# Designing a minibinder against a helical face of an EthD family reductase

This site on an EthD family reductase from Actinomycetes posed a mixed chemical problem. Its helices placed acidic and basic side chains beside a tryptophan, a glycine and small alanines, so a binder had to cover nonpolar surface while accommodating charges that are costly to remove from water.

Target sequence: MVYKAVSTWSTPTDIVEFEKYYNDVHVPFAARVPGALRLVLTRTSDGFETTPSAFYRVAEMHFESRADFEKATTTQEWADMRQDAGWVHERFGVSLESGLGLQVDAVLDPSGPLPSIESRGKPE

Starting binder sequence: DDLAFLAGVLVVRFAKELRKKGLLKSPIYRAKAKYKVEYDKDGNKILVVNLEYDGEPITLIAYLR

A model of the two together, with the target as the first chain:
Amino acid sequence: MVYKAVSTWSTPTDIVEFEKYYNDVHVPFAARVPGALRLVLTRTSDGFETTPSAFYRVAEMHFESRADFEKATTTQEWADMRQDAGWVHERFGVSLESGLGLQVDAVLDPSGPLPSIESRGKPE
Amino acid sequence: DDLAFLAGVLVVRFAKELRKKGLLKSPIYRAKAKYKVEYDKDGNKILVVNLEYDGEPITLIAYLR
């Protein structure tokens, strides 16, 4: 079971400069955080049906447990990464939103039975 | 309170002020910024950020609410 910190960055005004800094500097700060199992980075391009994406960059840091995450937050490496996040926020005019939670994998089942729709409630 | 994050914000604001005045000579070194919480004479909580720029010590202060 994986406990994860998920962070999103809004779209920067200068994408080229943001991407260079993010990959060359910010990600290396994050990669030093002890106890992480994985650091997963997503750059979005579009939203559904050609709409703008709701998030520009998504970062996930995976831990074996909540306790391992909490221990990581007490380290100098975490503080260094957070200081750089503040730098990125102010330098590139991006917002940062974060959440914590437990990952549970769903079972993919394209041959599964059609679920009942009566649970949607009663039309009157 | 994410004091490290706010310290990073303050360093960039300092660099922006130097650029506006034509005084920004070299990149700001992020790894050398240290920070701590202090209280002023009136008991207000403040964040104190210390860094070195162009060989000189710099102190930045922000009020914490």
């Amino acid at each position: 079971m994986v406990y994860k910190a998920v962070s999103t960055w809004s779209t920067p005004t200068d994408i080229v400069e943001f991407e260079k800094y993010y990959n060359d500097v910010h990600v290396p700060f994050a990669a030093r955080v002890p106890g992480a199992l994985r650091l997963v980075l997503t750059r979005t391009s579009d939203g559904f049906e050609t709409t703008p994406s709701a998030f520009y960059r998504v970062a996930e840091m995976h831990f074996e447990s909540r306790a391992d995450f909490e221990k990581a937050t007490t380290t100098q490496e975490w503080a260094d990464m957070r200081q750089d996040a503040g730098w990125v926020h102010e330098r590139f005019g991006v917002s940062l939103e974060s959440g914590l939670g437990l990952q549970v994998d769903a079972v993919l089942d394209p041959s599964g039975p059609l679920p009942s729709i009566e649970s949607r409630g009663k039309p009157e | 309170d994410d004091l490290a994050f706010l310290a990073g914000v303050l360093v960039v604001r300092f660099a922006k002020e130097l650029r506006k005045k034509g005084l920004l000579k070299s990149p700001i070194y992020r790894a050398k910024a240290k920070y701590k919480v202090e209280y002023d004479k009136d008991g207000n909580k403040i964040l104190v950020v210390n860094l070195e720029y162009d060989g000189e010590p710099i102190t930045l202060i922000a009020y914490l609410r």

All structures and binding outcomes here were computed rather than measured. The starting binder laid its first helix against target residues Ala79 to Arg91, with loop residues adding polar contacts. Each mutant was built on the best design so far, and its changes were kept only if predicted binding improved.

## The first helix and the strand

Binder phenylalanine 5 to glutamine replaced a ring that lay against the target's Ala85, Gly86 and His89. This mutant was predicted to show far weaker binding than the starting design. It could not be placed reliably on the target. Glycine leaves room for a flat ring to approach the backbone, and a flexible, polar amide probably covered that patch poorly.

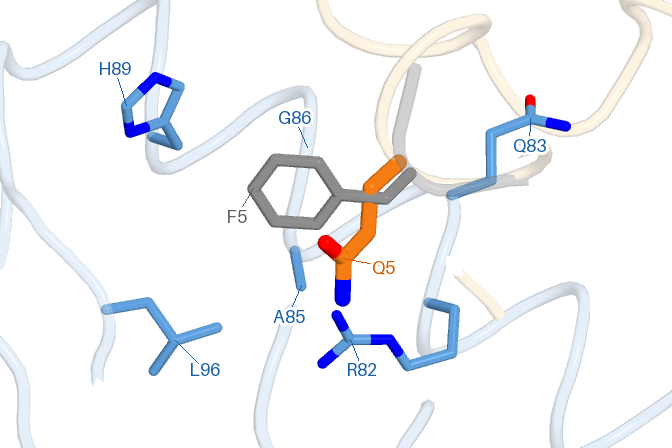
Phenylalanine 5 (old side chain, gray) to glutamine (new, orange), overlaid on the earlier pose near target Ala85, Gly86 and His89 (blue). Dashes in these pictures mark polar contacts in a single prediction; some don't hold up in repeat predictions, and the text doesn't count them.

On the binder's strand, tyrosine 35 to histidine altered a residue that only grazed the target's Ala79 and Gln83. Carrying this change, the binder was severely impaired in predicted binding relative to the starting design. No dependable pose emerged. Such marginal contacts did not explain the loss, though the tyrosine may have supported the binder's own fold.

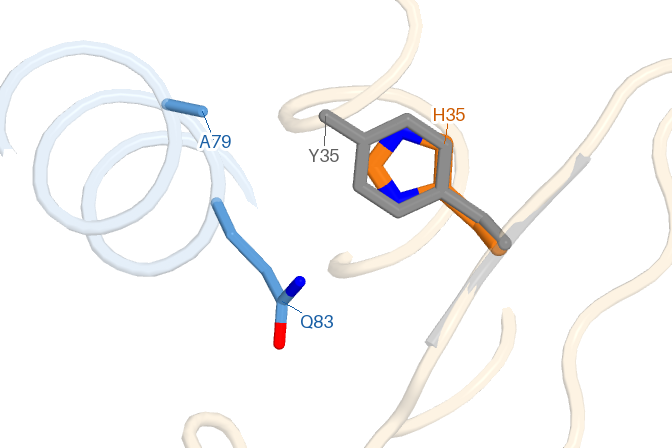
Tyrosine 35 to histidine, overlaid on the earlier pose beside target Ala79 and Gln83.

Binder phenylalanine 5 to tyrosine came with arginine 13 to glutamate. The ring had covered the patch around target Gly86, and the arginine had formed a salt bridge with target Glu90. Against the target, this form was predicted to perform far worse than the starting design. Its placement was uncertain. A buried hydroxyl or repulsion between glutamates could each have been responsible.

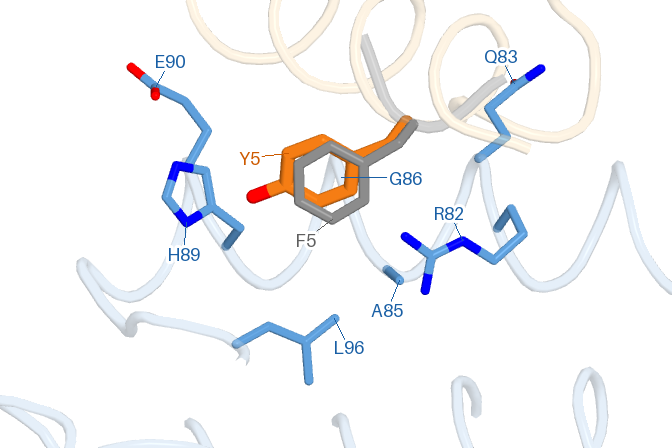
Phenylalanine 5 to tyrosine, overlaid on the earlier pose near target Gly86, His89 and Glu90.

Binder valine 9 to tyrosine and arginine 13 to glutamine changed a residue resting on target Gly86 and Glu90, along with the same salt bridge partner. The mutant was expected to bind much more weakly than the starting design. The model found no convincing complex. Tyrosine may have been too bulky for the gap between helices, and neutral glutamine could not preserve the charge pair.

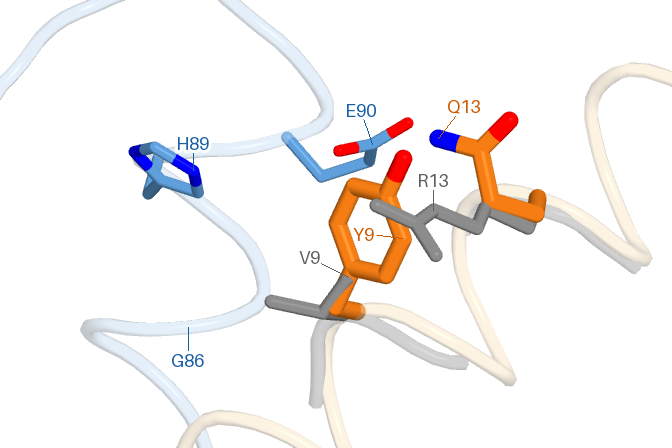
Valine 9 to tyrosine and arginine 13 to glutamine, overlaid on the earlier pose by target Gly86, His89 and Glu90.

## The loop near target Trp87 and Arg91

Binder isoleucine 28 to asparagine changed a loop residue with no consistent target contact. With asparagine there, predicted binding improved over the starting design, and the change was kept. Asn28 lay against target Trp87 and hydrogen bonded to target Arg91. The backbones of binder Pro27 and Tyr29 gained hydrogen bonds to Arg91 and Trp87 respectively, while binder Lys16 lost its bond to the backbone of target Glu90. The amide offered arginine an acceptor that isoleucine lacked, and plausibly helped the whole loop settle against the target.

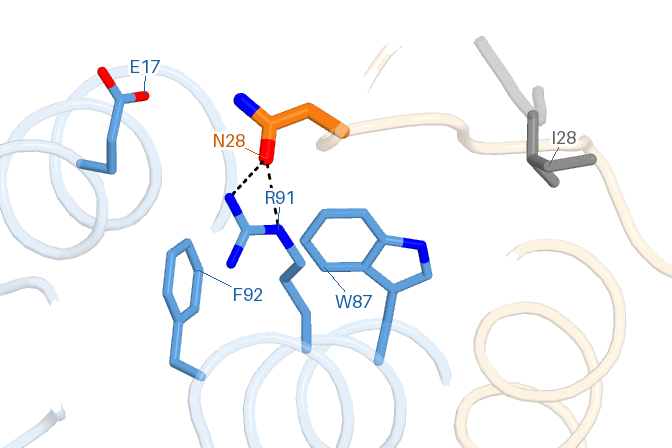
Isoleucine 28 to asparagine near target Trp87 and Arg91, with the old binder overlaid on the new pose.

## Along and around the binder helix

Binder alanine 4 to threonine was paired with tyrosine 35 to phenylalanine. The alanine had nestled against target Ala79, Arg82 and Gln83, while the tyrosine had brushed Ala79 and Gln83. This form performed far worse in the predictions than the best design so far. Thr4 kept the same neighbors, and Phe35 grazed only Gln83. Binder Lys16 regained its backbone partner, but binder Arg30 lost contact with target Phe29. Branched threonine may have strained the helix, although the missing tyrosine hydroxyl could also have mattered.

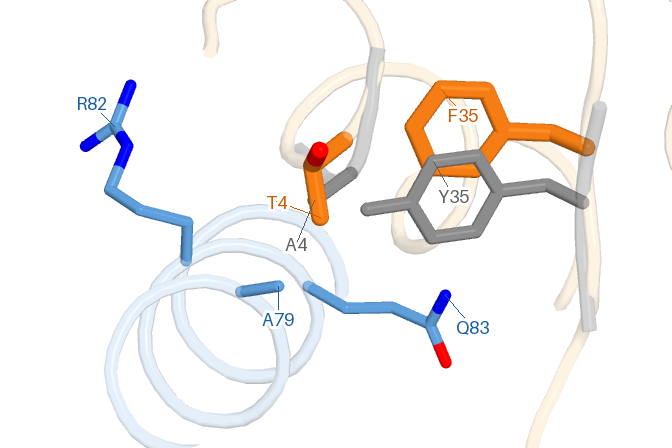
Alanine 4 to threonine and tyrosine 35 to phenylalanine, with target Ala79, Arg82 and Gln83.

Binder phenylalanine 5 to proline removed the aromatic ring from target Ala85, Gly86 and His89. The mutant was predicted to show weaker binding than the best design so far. Pro5 touched only target Arg82, apparently leaving the old patch uncovered. Proline is often tolerated in a helix's first turn, which may have limited the damage.

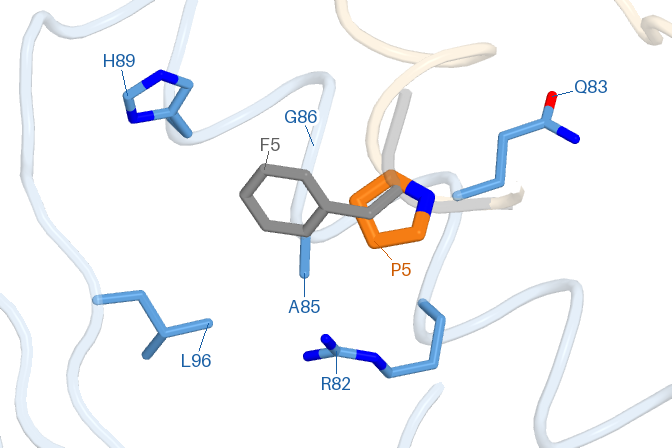
Phenylalanine 5 to proline, with target Arg82, Ala85, Gly86 and His89.

Binder alanine 4 to methionine and phenylalanine 5 to glutamate changed neighbors whose contacts spanned target Ala79 to His89. Carrying both, the binder was greatly impaired in modelled binding relative to the best design so far. It had no trustworthy pose. Added bulk at position 4 and a charge on the ring's former patch were both plausible causes.

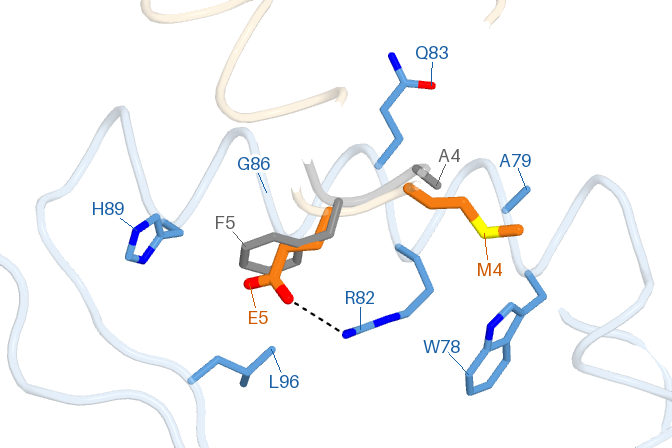
Alanine 4 to methionine and phenylalanine 5 to glutamate, with target Ala79, Arg82, Gly86 and His89.

Binder valine 12 to histidine altered a residue seated among target Trp87, Glu90 and Arg91. Against the target, this form was computed to perform far worse than the best design so far. His12 kept those neighbors, but binder Lys16 lost its salt bridge to Glu90 and binder Asn28 came away from Trp87. In this background, the larger ring seemed to disturb nearby interactions.

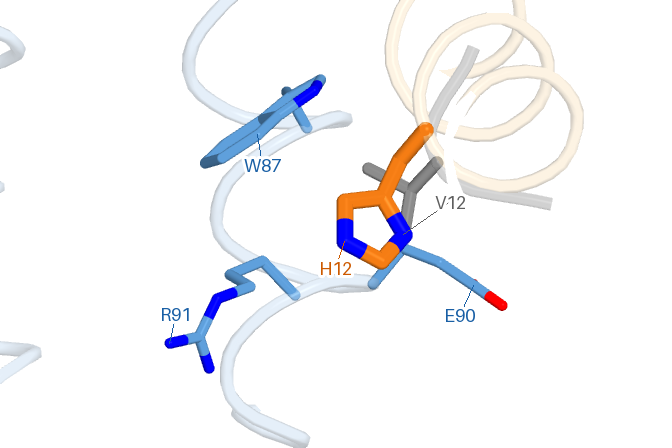
Valine 12 to histidine, with target Trp87, Glu90 and Arg91.

Binder leucine 6 to aspartate and arginine 19 to isoleucine changed helix positions that made no lasting contact with the target. The mutant was predicted to bind more strongly than the best design so far, and both changes were carried forward. Neither new residue engaged the target. Binder Pro27 gained packing against target Arg91, while binder Asn28 and Arg30 lost packing against target Trp87 and Tyr21 respectively. These shifts did not explain the gain, and neither change could be credited alone.

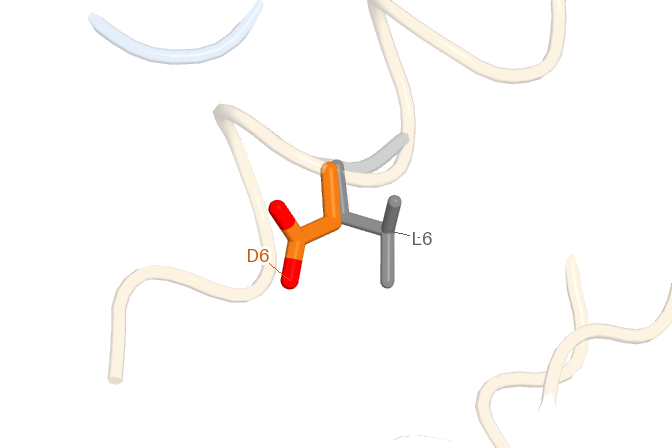
Leucine 6 to aspartate, with no target residue near enough to draw.

Binder phenylalanine 5 to threonine put a short side chain where the ring had met target Ala85, Gly86 and His89. With this change, predicted binding fell far below that of the best design so far. Thr5 reached target Arg82 and Gly86 but not Ala85 or His89, and binder Arg30 regained packing against target Tyr21. Like proline, threonine probably lacked the reach and flat surface to span the patch.

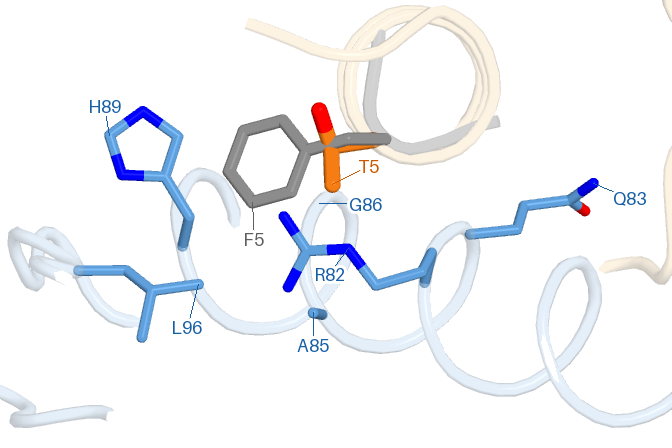
Phenylalanine 5 to threonine, with target Arg82, Ala85, Gly86 and His89.

## The loop across target Tyr21, Asp84 and Arg91

Binder arginine 30 to histidine replaced a residue that formed a salt bridge with target Asp84, hydrogen bonded to target Tyr21 and leaned on target Trp87. This form was predicted to perform on a par with the best design so far, so arginine stayed. His30 hydrogen bonded to Tyr21 and Asp84 and rested against both aromatic rings, which apparently made up for the lost salt bridge.

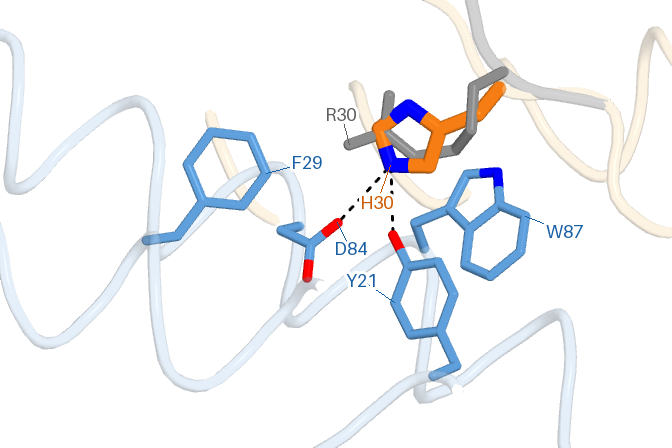
Arginine 30 to histidine, with target Tyr21, Phe29, Asp84 and Trp87.

Binder proline 27 to isoleucine and asparagine 28 to leucine changed residues that both hydrogen bonded to target Arg91, the proline through its backbone. The mutant was expected to show far weaker binding than the best design so far. Ile27 lay against Arg91 as proline had, and Leu28 skimmed target Trp87, but the hydrogen bonds vanished. A new contact between binder Phe5 and target Leu96 did not compensate. The loop probably depended on the amide, on proline's rigidity, or on both.

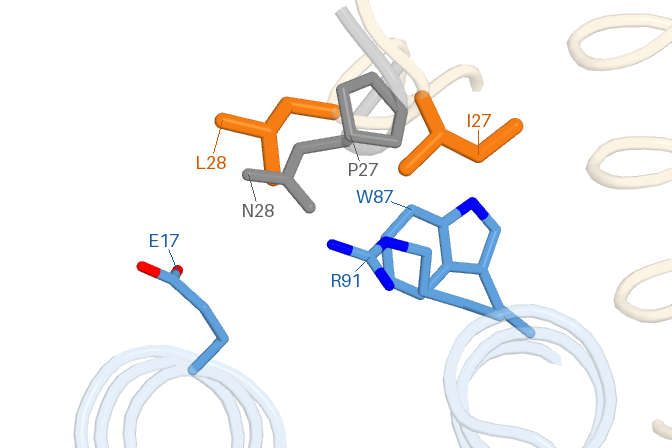
Proline 27 to isoleucine and asparagine 28 to leucine, with target Glu17, Trp87 and Arg91.

## The helical face and its flanks

Binder alanine 4 to methionine, this time alone, enlarged the side chain facing target Ala79, Arg82 and Gln83. Carrying it, the binder was heavily impaired in predicted binding compared with the best design so far. Met4 kept those neighbors and binder Tyr35 pressed more closely on Gln83, but the backbone of binder Ala33 lost its hydrogen bond to Gln83. The extra bulk likely disrupted a fit suited to a methyl group.

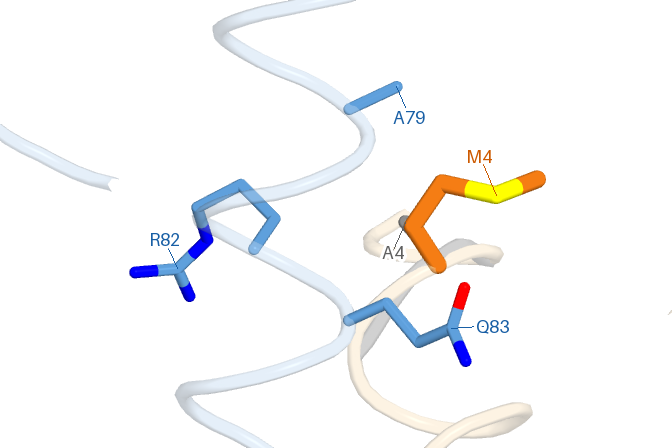
Alanine 4 to methionine, with target Ala79, Arg82 and Gln83.

Binder valine 12 to histidine returned alongside alanine 31 to proline. The valine had contacted target Trp87, Glu90 and Arg91, and the alanine had just reached target Gln83. Against the target, this form was predicted to perform better than the best design so far, and both changes were kept.

His12 retained valine's neighbors, while Pro31 made no stable target contact and binder Ala7 lost contact with Gln83. This time binder Lys16 kept its salt bridge and also packed against Glu90. Proline may have stiffened the loop in a shape that accommodated histidine. However, the binder had also acquired Asp6 and Ile19 since the earlier histidine mutant, so the reversal could not be assigned to proline alone.

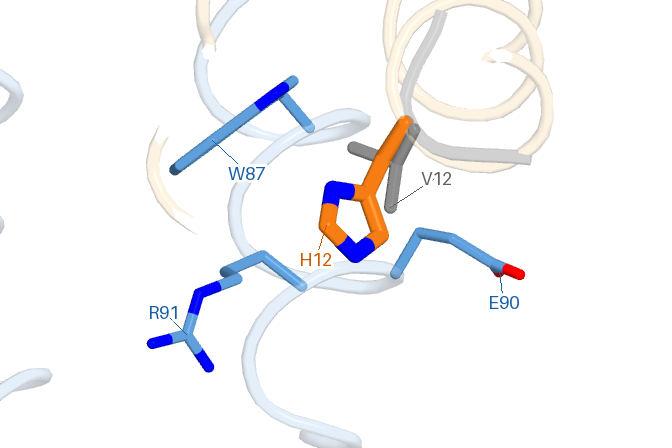
Valine 12 to histidine, beside target Trp87, Glu90 and Arg91.

Binder valine 37 to alanine trimmed a strand residue with no persistent target contact. The mutant was predicted to bind about as well as the best design so far and was not kept. Ala37 also stayed clear of the interface, which probably explained the indifference.

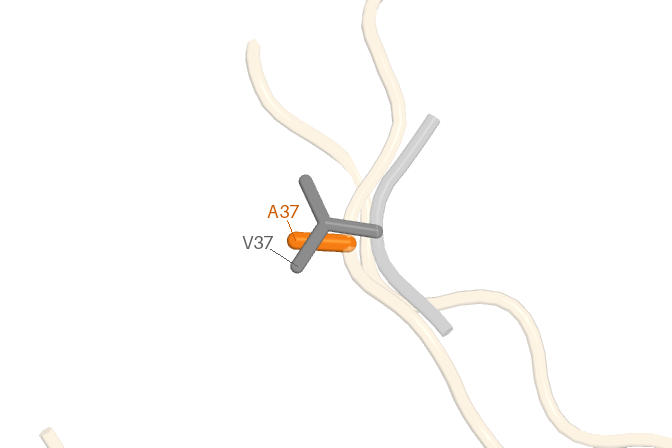
Valine 37 to alanine, with no target residue close enough to show.

Binder aspartate 2 to tryptophan and lysine 16 to histidine replaced the salt bridge partners of target Arg82 and Glu90 respectively. With both changes, the binder was impaired in computed binding relative to the best design so far. Trp2 merely brushed Arg82, His16 had no regular contact, and binder Arg30 lost packing against target Asp84. Losing the charge pairs was the likely cause, though their separate contributions remained unknown.

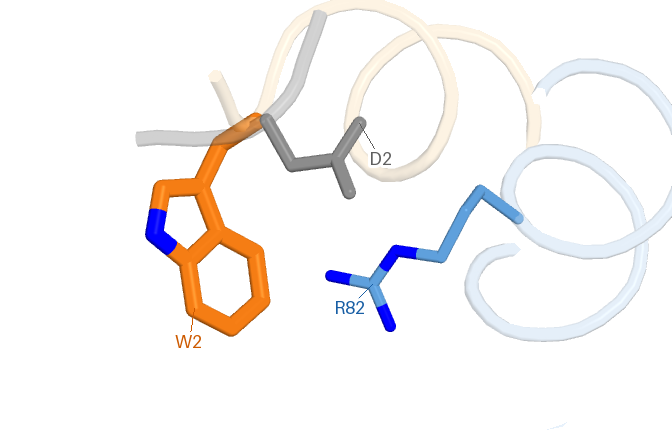
Aspartate 2 to tryptophan, with target Arg82.

## The whole interface

The best design overall carried leucine 6 to aspartate, valine 12 to histidine, arginine 19 to isoleucine, isoleucine 28 to asparagine and alanine 31 to proline. Its predicted binding was far better than the starting design's, and its interface was modelled with confidence.

Final binder sequence: DDLAFDAGVLVHRFAKELIKKGLLKSPNYRPKAKYKVEYDKDGNKILVVNLEYDGEPITLIAYLR

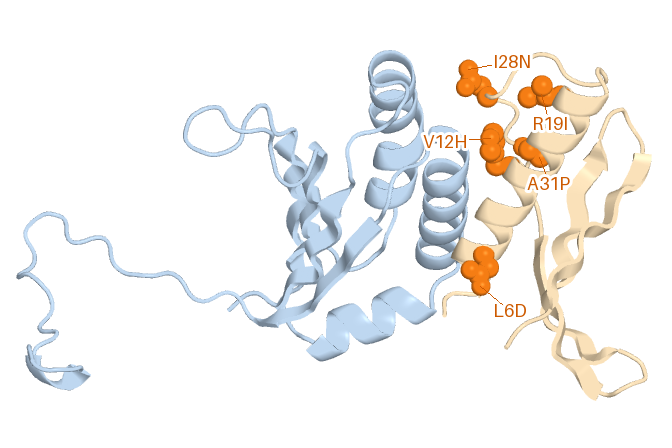
The final complex, with the target pale blue, the binder pale orange and side chains that differ from the start as orange spheres.

On the binder's helix, the predictions favored a small alanine at position 4, phenylalanine at 5 over target Gly86, and a compact valine at 9, with Val11 resting on target Trp87. Histidine at binder position 12 was favored only in the company of other changes. Complementary charges framed this core, with binder Asp2 facing target Arg82 and binder Arg13 and Lys16 facing target Glu90, although these positions and position 9 were never changed alone.

In the binder's loop, the predictions favored hydrogen bonding: Asn28 and the Pro27 backbone to target Arg91, the Tyr29 backbone to target Trp87, and the Ala33 backbone to target Gln83. Binder position 30 accepted arginine or histidine between target Tyr21, Asp84 and Trp87. The models argued against bulk at binder position 4, small or polar replacements at 5, histidine for Tyr35, and trading the loop's hydrogen bonds or the flanking salt bridges for nonpolar contact.